The target is the DNA primase/helicase Gp4 N-terminal Bacteriophage T7-like domain-containing protein of Escherichia coli.

Target sequence: MHTKTNTTHARSYILAVVKAAEGQWPLILPRLVIDVPPVGQGGPCPACGGDDRFTFDDKEGRGTFICRKCPDETDAYYQAGDGLELVRRVASVRFGSPVSTYQAARLVGNVLGIVEATPTQGAI

Starting nanobody, numbered sequentially along its chain: QVQLQESGGGLVQAGGSLRLTCALSERISSSVILGWFRQPPGKEREFVASLNLMLGITHYTDSVKGRFTISRDNAENTLYLQMNSLKTEDTAVYYCAATNLLLSFHFESYAYWGQGTQVTVSS

Structure prediction before any mutation:
């Protein structure tokens, strides 16, 4: 994580975006050019491109998914995640470099029209 | 509506350098990607480089990594492509473009295009 001040701002913004995104993931993902199969159906993973290894179930409107092959690095616990993690993962692949959860939240917040307050040193 | 105009193309010997310039007709928000594409003779338009203004991330196609640099002068409302160590394979019409689809690299997702500038790399 970042410094406590930076972490606090980033965490606040992430939580606001995640809350606003509840129930909106089927609208958000196409705006980011992220294609998912119909809910409950297997299909190609938008991050790794593998056939029939990805399911988007959108539990409780959180944009949840699983991909059996997506984390092909040393960290296998990333097989599942929520909509924000899906965005982070797809963006990381497309840019060819790690995208942070905060950066992913900025992408989603832009789609939702959420204005980000400028962080200030020691504001909390 | 923003208009884009490229300049700086020309004939250059292999191993040489060129800097392409893209003038934007008006200020654009930080919620866009600015990009360079190229169309080699007889081929489809292909992605070269992009600058995501929201995230501050640059991205390059593999064949130009380490040789080309995308940059922006916000005060002059100008996008640049510095092309070093040019190869004959870099011969193409180069286009600057813009999109508000913040994760797209395919040319069909870009809404605003320049007219193009010819770059010819001779052996």

All structures and outcomes here are computed rather than measured, and real binding may differ.

The first trial makes M54L in the binder's CDR2. Met54 rests against target Arg106, Leu107 and Asn110 and forms a backbone hydrogen bond to Arg106. As long as M54L is included, the binder is predicted to outbind the starting design. Leu54 keeps the same contacts, so these alone do not explain the gain, though a less flexible side chain may fill the site at a smaller entropic cost. The mutant becomes the incumbent, the design on which further mutations are made.

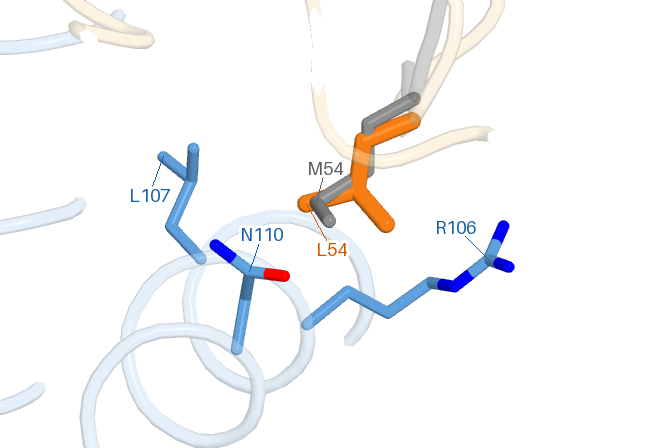
M54L, with the old side chain in gray, the new one in orange, and target Arg106, Leu107 and Asn110 in blue. The close-ups each come from a single predicted structure, whose polar contacts are dashed; the text goes by what most predictions agree on, which may be fewer bonds.

The second trial makes Y110F in CDR3, where the binder's Tyr110 has no stable contact with the target. The thing to know about Y110F is that it strengthens the predicted interaction. Phe110 makes no lasting contact either, so any benefit of removing the hydroxyl is presumably indirect. The mutation is carried forward.

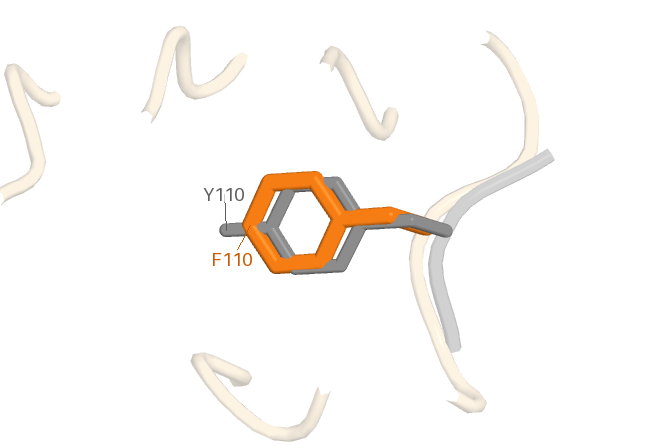
Y110F, with no target residue near enough to be drawn.

The third trial pairs L55I in CDR2 with L101I in CDR3. In the incumbent, Leu55 lies against target Gln103 and Leu107, with a backbone hydrogen bond to Gln103, while Leu101 only grazes target Arg31. The prediction flags this pair as a possible affinity gain. Ile55 keeps those contacts and adds target Phe95, and Ile101 brushes target Val33. Moving the branch point nearer the backbone may suit the hydrophobic surface around Phe95, but neither mutation is tested alone. Both join the incumbent.

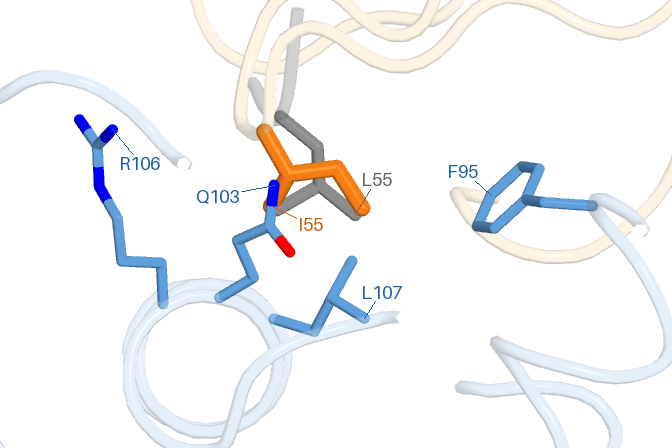
L55I beside target Phe95, Gln103, Arg106 and Leu107.

The fourth trial makes I55V, removing a carbon from the binder residue that meets target Phe95, Gln103 and Leu107. With I55V included, the binder is expected to underperform the incumbent. Val55 retains the same partners and the backbone hydrogen bond, and binder Leu102 picks up target Leu32. Touching the same residues need not mean fitting them equally well, and valine probably fills the space less completely. Ile55 stays.

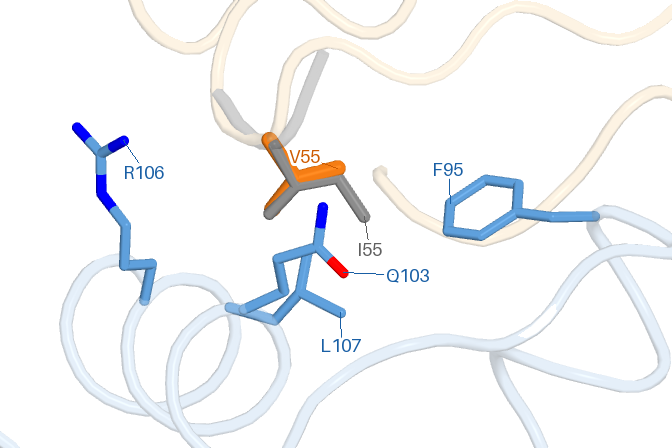
I55V with target Phe95, Gln103, Arg106 and Leu107.

The fifth trial makes L54I, where the binder's leucine sits against target Arg106, Leu107 and Asn110. What matters about L54I is that it weakens the modelled interaction. Ile54 preserves those contacts and the backbone hydrogen bond, and binder Leu102 again reaches target Leu32, so no lost contact accounts for the result. Branching next to the backbone may fit poorly against this stretch of target helix. The incumbent keeps Leu54.

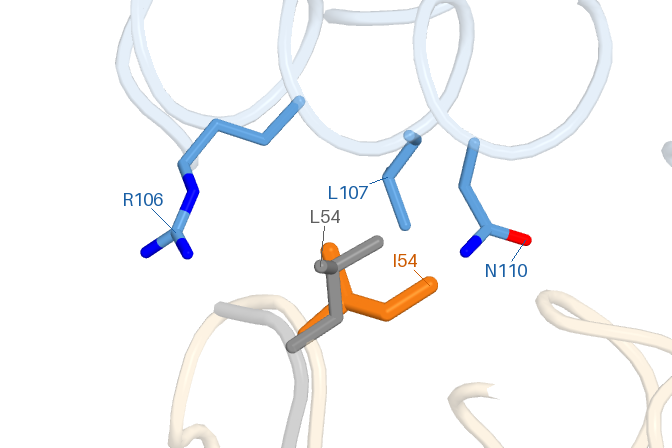
L54I against target Arg106, Leu107 and Asn110.

The sixth trial combines V32N in CDR1 with F107P in CDR3. Neither Val32 nor Phe107 of the binder is in steady contact with the target. The flag on this pair is a possible gain in computed affinity. Asn32 lightly touches target Asn110, and Pro107 stays out of the interface. Elsewhere, binder Ser31 loses its hydrogen bond to target Asn110, while binder Leu102 gains contact with target Leu32. Proline restricts the backbone and might steady CDR3, though its contribution cannot be separated from that of Asn32. Both mutations are kept.

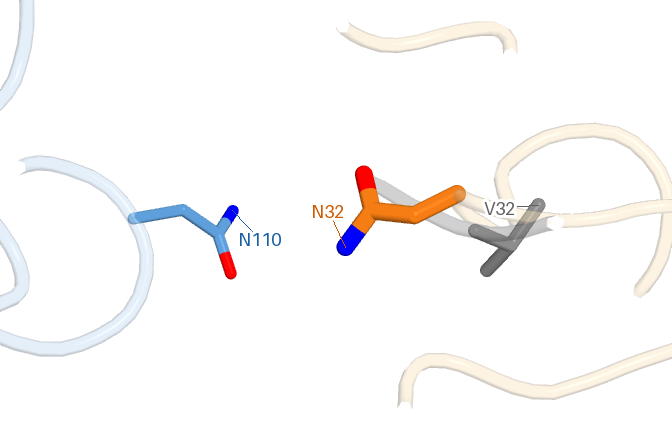
V32N near target Asn110.

The seventh trial makes I55F and H59K in CDR2 and F105Y in CDR3. Each original residue touches target Phe95, and His59 also hydrogen bonds to its backbone. Ile55 additionally meets target Gln103 and Leu107, and Phe105 meets target Arg94. As long as these mutations are present together, the binder is predicted to fall far short of the incumbent. It cannot be placed reliably on the target, so its new contacts are unknown. Adding bulk, a charge and a hydroxyl around one aromatic ring plausibly disrupts the fit, but no single mutation can be blamed. All are discarded.

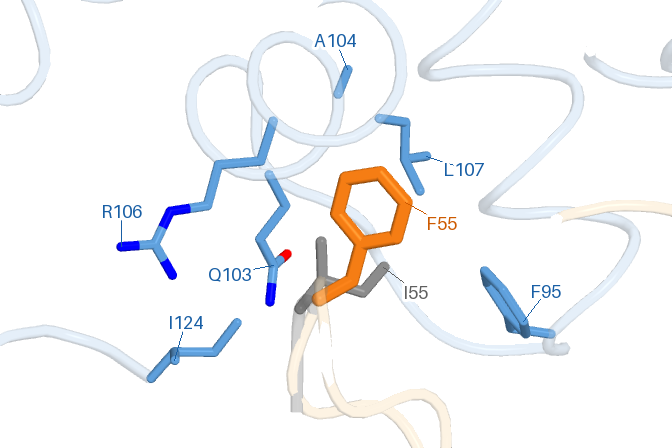
I55F laid onto the incumbent's pose, with nearby target residues including Phe95, Gln103 and Leu107.

The eighth trial makes L53R in CDR2, where binder Leu53 has no persistent target contact. The thing to know about L53R is that it leaves the predicted interaction about where it was. Arg53 just reaches Ile124 at the target's C-terminus. This position seems peripheral enough to accept a long, charged side chain without profiting from it. The incumbent retains Leu53.

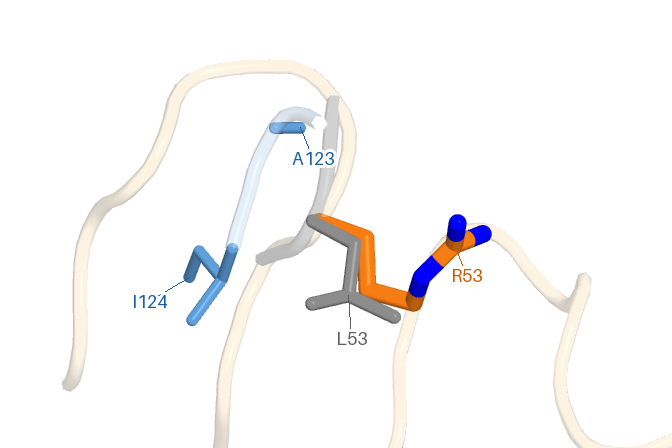
L53R near target Ala123 and Ile124.

The ninth trial makes L54S, replacing the binder leucine that covers target Arg106, Leu107 and Asn110. The prediction flags a possible large loss of affinity. Ser54 still forms the backbone hydrogen bond to Arg106, but the packing is gone. This suggests that the hydrogen bond is not enough and that the position depends on a nonpolar side chain, which can lie along even the aliphatic part of an arginine. Leu54 remains.

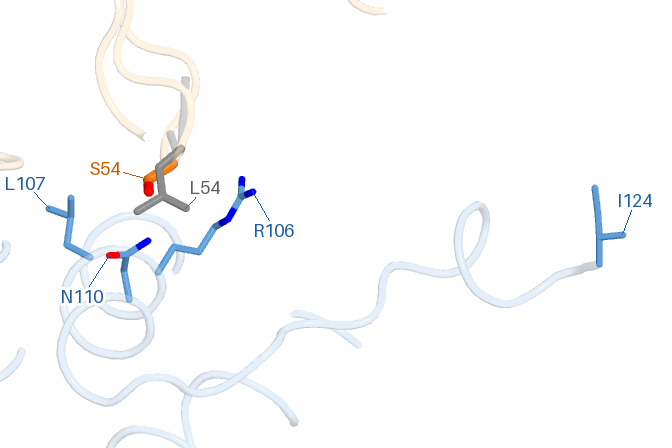
L54S with target Arg106, Leu107, Asn110 and Ile124.

The tenth trial brings together G56M in CDR2 and L102I and L103I in CDR3. Gly56 has no steady target partner, whereas Leu102 touches target Leu32, Leu107 and Asn110. Leu103 nestles among target Leu32, Ile34, Ala91, Phe95 and Leu107, with a backbone hydrogen bond to Arg94. With this set included, the binder is expected to do far worse than the incumbent. Met56 finds no partner, Ile102 loses Asn110, and Ile103 trades packing against Ala91 for Arg94 while keeping its hydrogen bond. Leucine's shape may suit this hydrophobic patch better, although replacing a flexible glycine could also strain CDR2. None is kept.

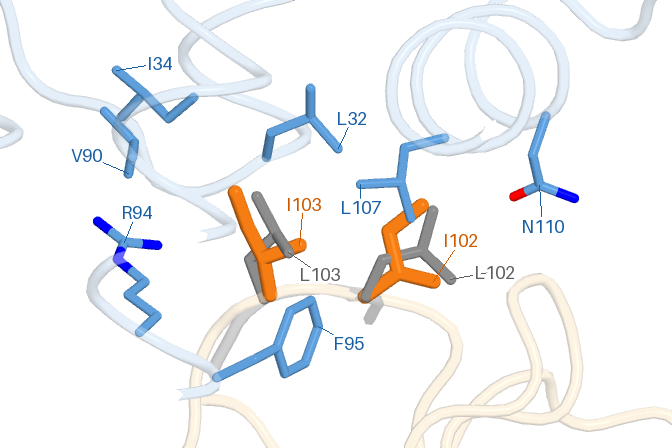
L103I and L102I among target residues including Leu32, Ile34, Arg94, Phe95, Leu107 and Asn110.

The eleventh trial makes I55S, at the binder isoleucine that spans target Phe95, Gln103 and Leu107. The point about I55S is that it greatly weakens the modelled interaction. No dependable bound arrangement emerges from which to read new contacts. Together with the milder loss for valine, this suggests that position 55 needs enough hydrophobic volume, which a small polar serine cannot supply. Ile55 is retained.

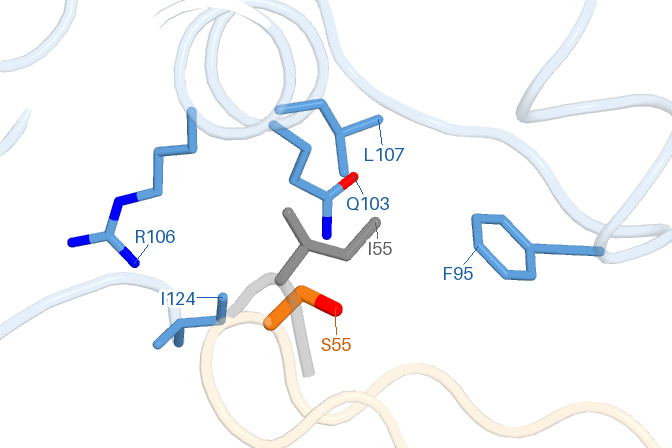
I55S superimposed on the incumbent's pose, with target Phe95, Gln103, Arg106, Leu107 and Ile124.

The twelfth trial pairs I57V in CDR2 with F105Y in CDR3. Binder Ile57 leans on target Phe95, and binder Phe105 on both Arg94 and Phe95. The flag here is a possible large drop in predicted affinity. Val57 and Tyr105 still touch Phe95, but Tyr105 lacks the contact with Arg94. The added hydroxyl may displace the ring, or valine may cover Phe95 less well. F105Y has now appeared in two unfavorable combinations, though never alone. The incumbent is unchanged.

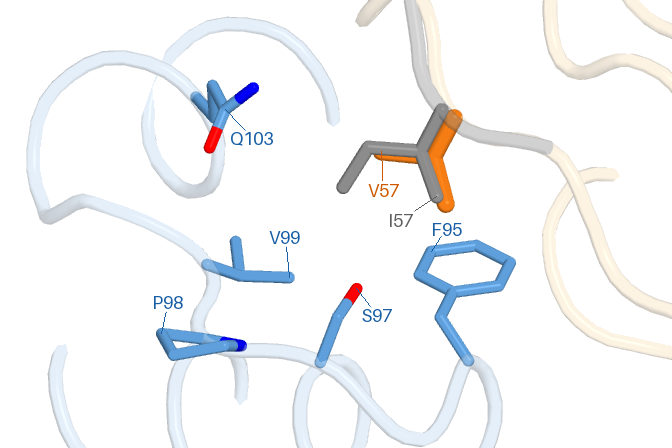
I57V beside target Phe95, Ser97, Pro98, Val99 and Gln103.

The thirteenth trial makes L54F, I55E and I57F in CDR2. Between them, Leu54, Ile55 and Ile57 cover target Phe95, Gln103, Arg106, Leu107 and Asn110. As long as it carries this combination, the binder is predicted to trail the incumbent by a wide margin. Its position on the target becomes too uncertain to assign contacts. Glutamate would put a charge against a nonpolar surface, and the added rings could crowd the loop, but the trial does not separate these effects. The mutations are dropped.

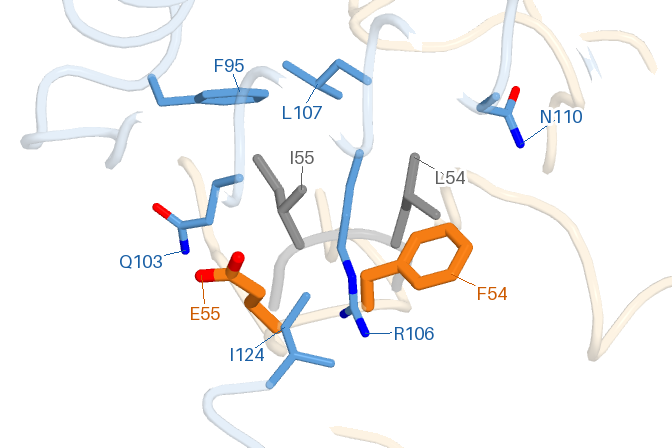
I55E and L54F laid onto the incumbent's pose, with target residues including Phe95, Gln103, Arg106, Leu107 and Asn110.

The fourteenth trial combines N52D in CDR2 with S104Y in CDR3. Asn52 skims target Phe95 and Leu107, and Ser104 has only a marginal contact with target Val33. The thing to know about this pair is that it sharply weakens the computed interaction. Asp52 now presses against Phe95 and Tyr104 against Val33, but binder Leu103 loses target Ile34. Closer contact can be costly: the aspartate may be partly buried without a compensating charge, or the tyrosine may shift Leu103. Neither mutation is adopted.

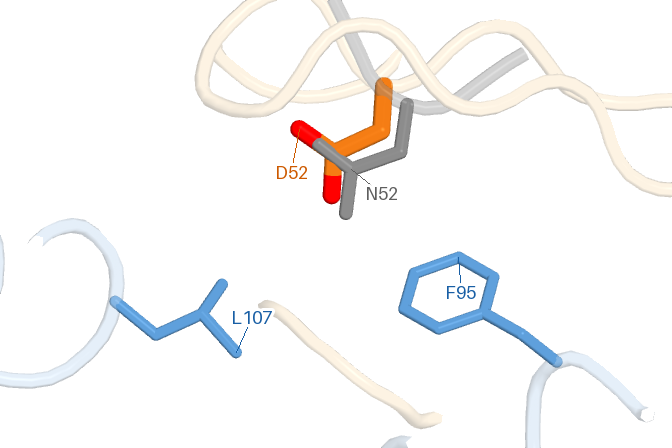
N52D next to target Phe95 and Leu107.

The fifteenth trial makes I33V in CDR1, T58L in CDR2 and H106A in CDR3. The binder's Ile33, Thr58 and His106 all lack stable target contacts. The prediction flags this set as a possible affinity gain. The replacements make no steady contact either, but binder Asn52 now settles against target Phe95. A subtle adjustment of the loops is a plausible cause, with no way to credit one mutation. All are carried forward.

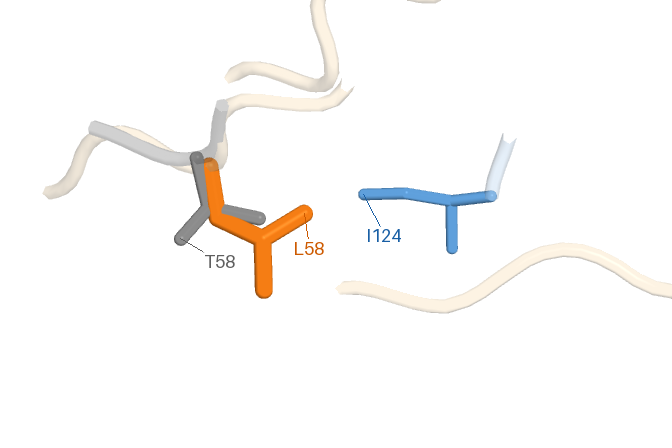
T58L with target Ile124.

The resulting design is the best overall and is predicted to bind far better than the starting nanobody. It carries V32N, I33V, M54L, L55I, T58L, L101I, H106A, F107P and Y110F.

Final sequence: QVQLQESGGGLVQAGGSLRLTCALSERISSSNVLGWFRQPPGKEREFVASLNLLIGILHYTDSVKGRFTISRDNAENTLYLQMNSLKTEDTAVYYCAATNILLSFAPESFAYWGQGTQVTVSS

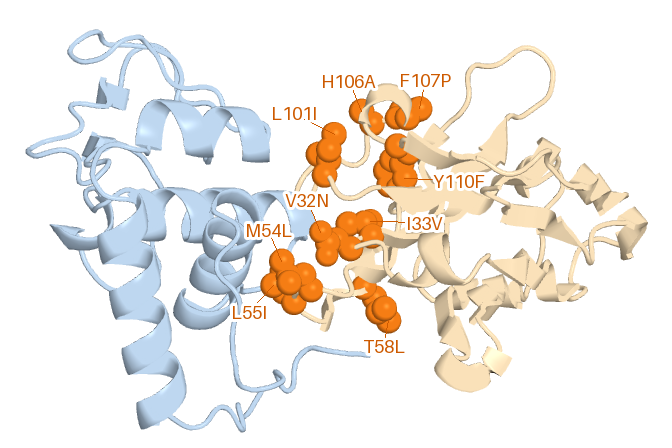
The final complex, with the target in pale blue, the binder in pale orange, and side chains that differ from the start as orange spheres.

For this target, the predictions favor closely fitted nonpolar side chains around its Phe95 and Leu107. In the binder's CDR2, that means leucine at 54 and isoleucine at 55, with backbone hydrogen bonds to target Arg106 and Gln103, respectively. Binder Asn52, Ile57 and His59 surround Phe95, and the histidine hydrogen bonds to its backbone. In CDR3, Leu102 and Leu103 cover the patch around target Leu32 and Leu107, while Phe105 lies against target Arg94 and Phe95. The evidence is firmest at 54 and 55, since the other interface positions change only in combinations. Loop positions outside the interface are also worth exploring, as several predicted gains arise there.

The predictions disfavor serine or isoleucine at binder position 54 and serine or valine at 55, so shape appears to matter along with hydrophobicity. More tentatively, they argue against new charges or larger rings around target Phe95, tyrosine at binder 104 or 105, and isoleucine in place of the binder's Leu102 and Leu103.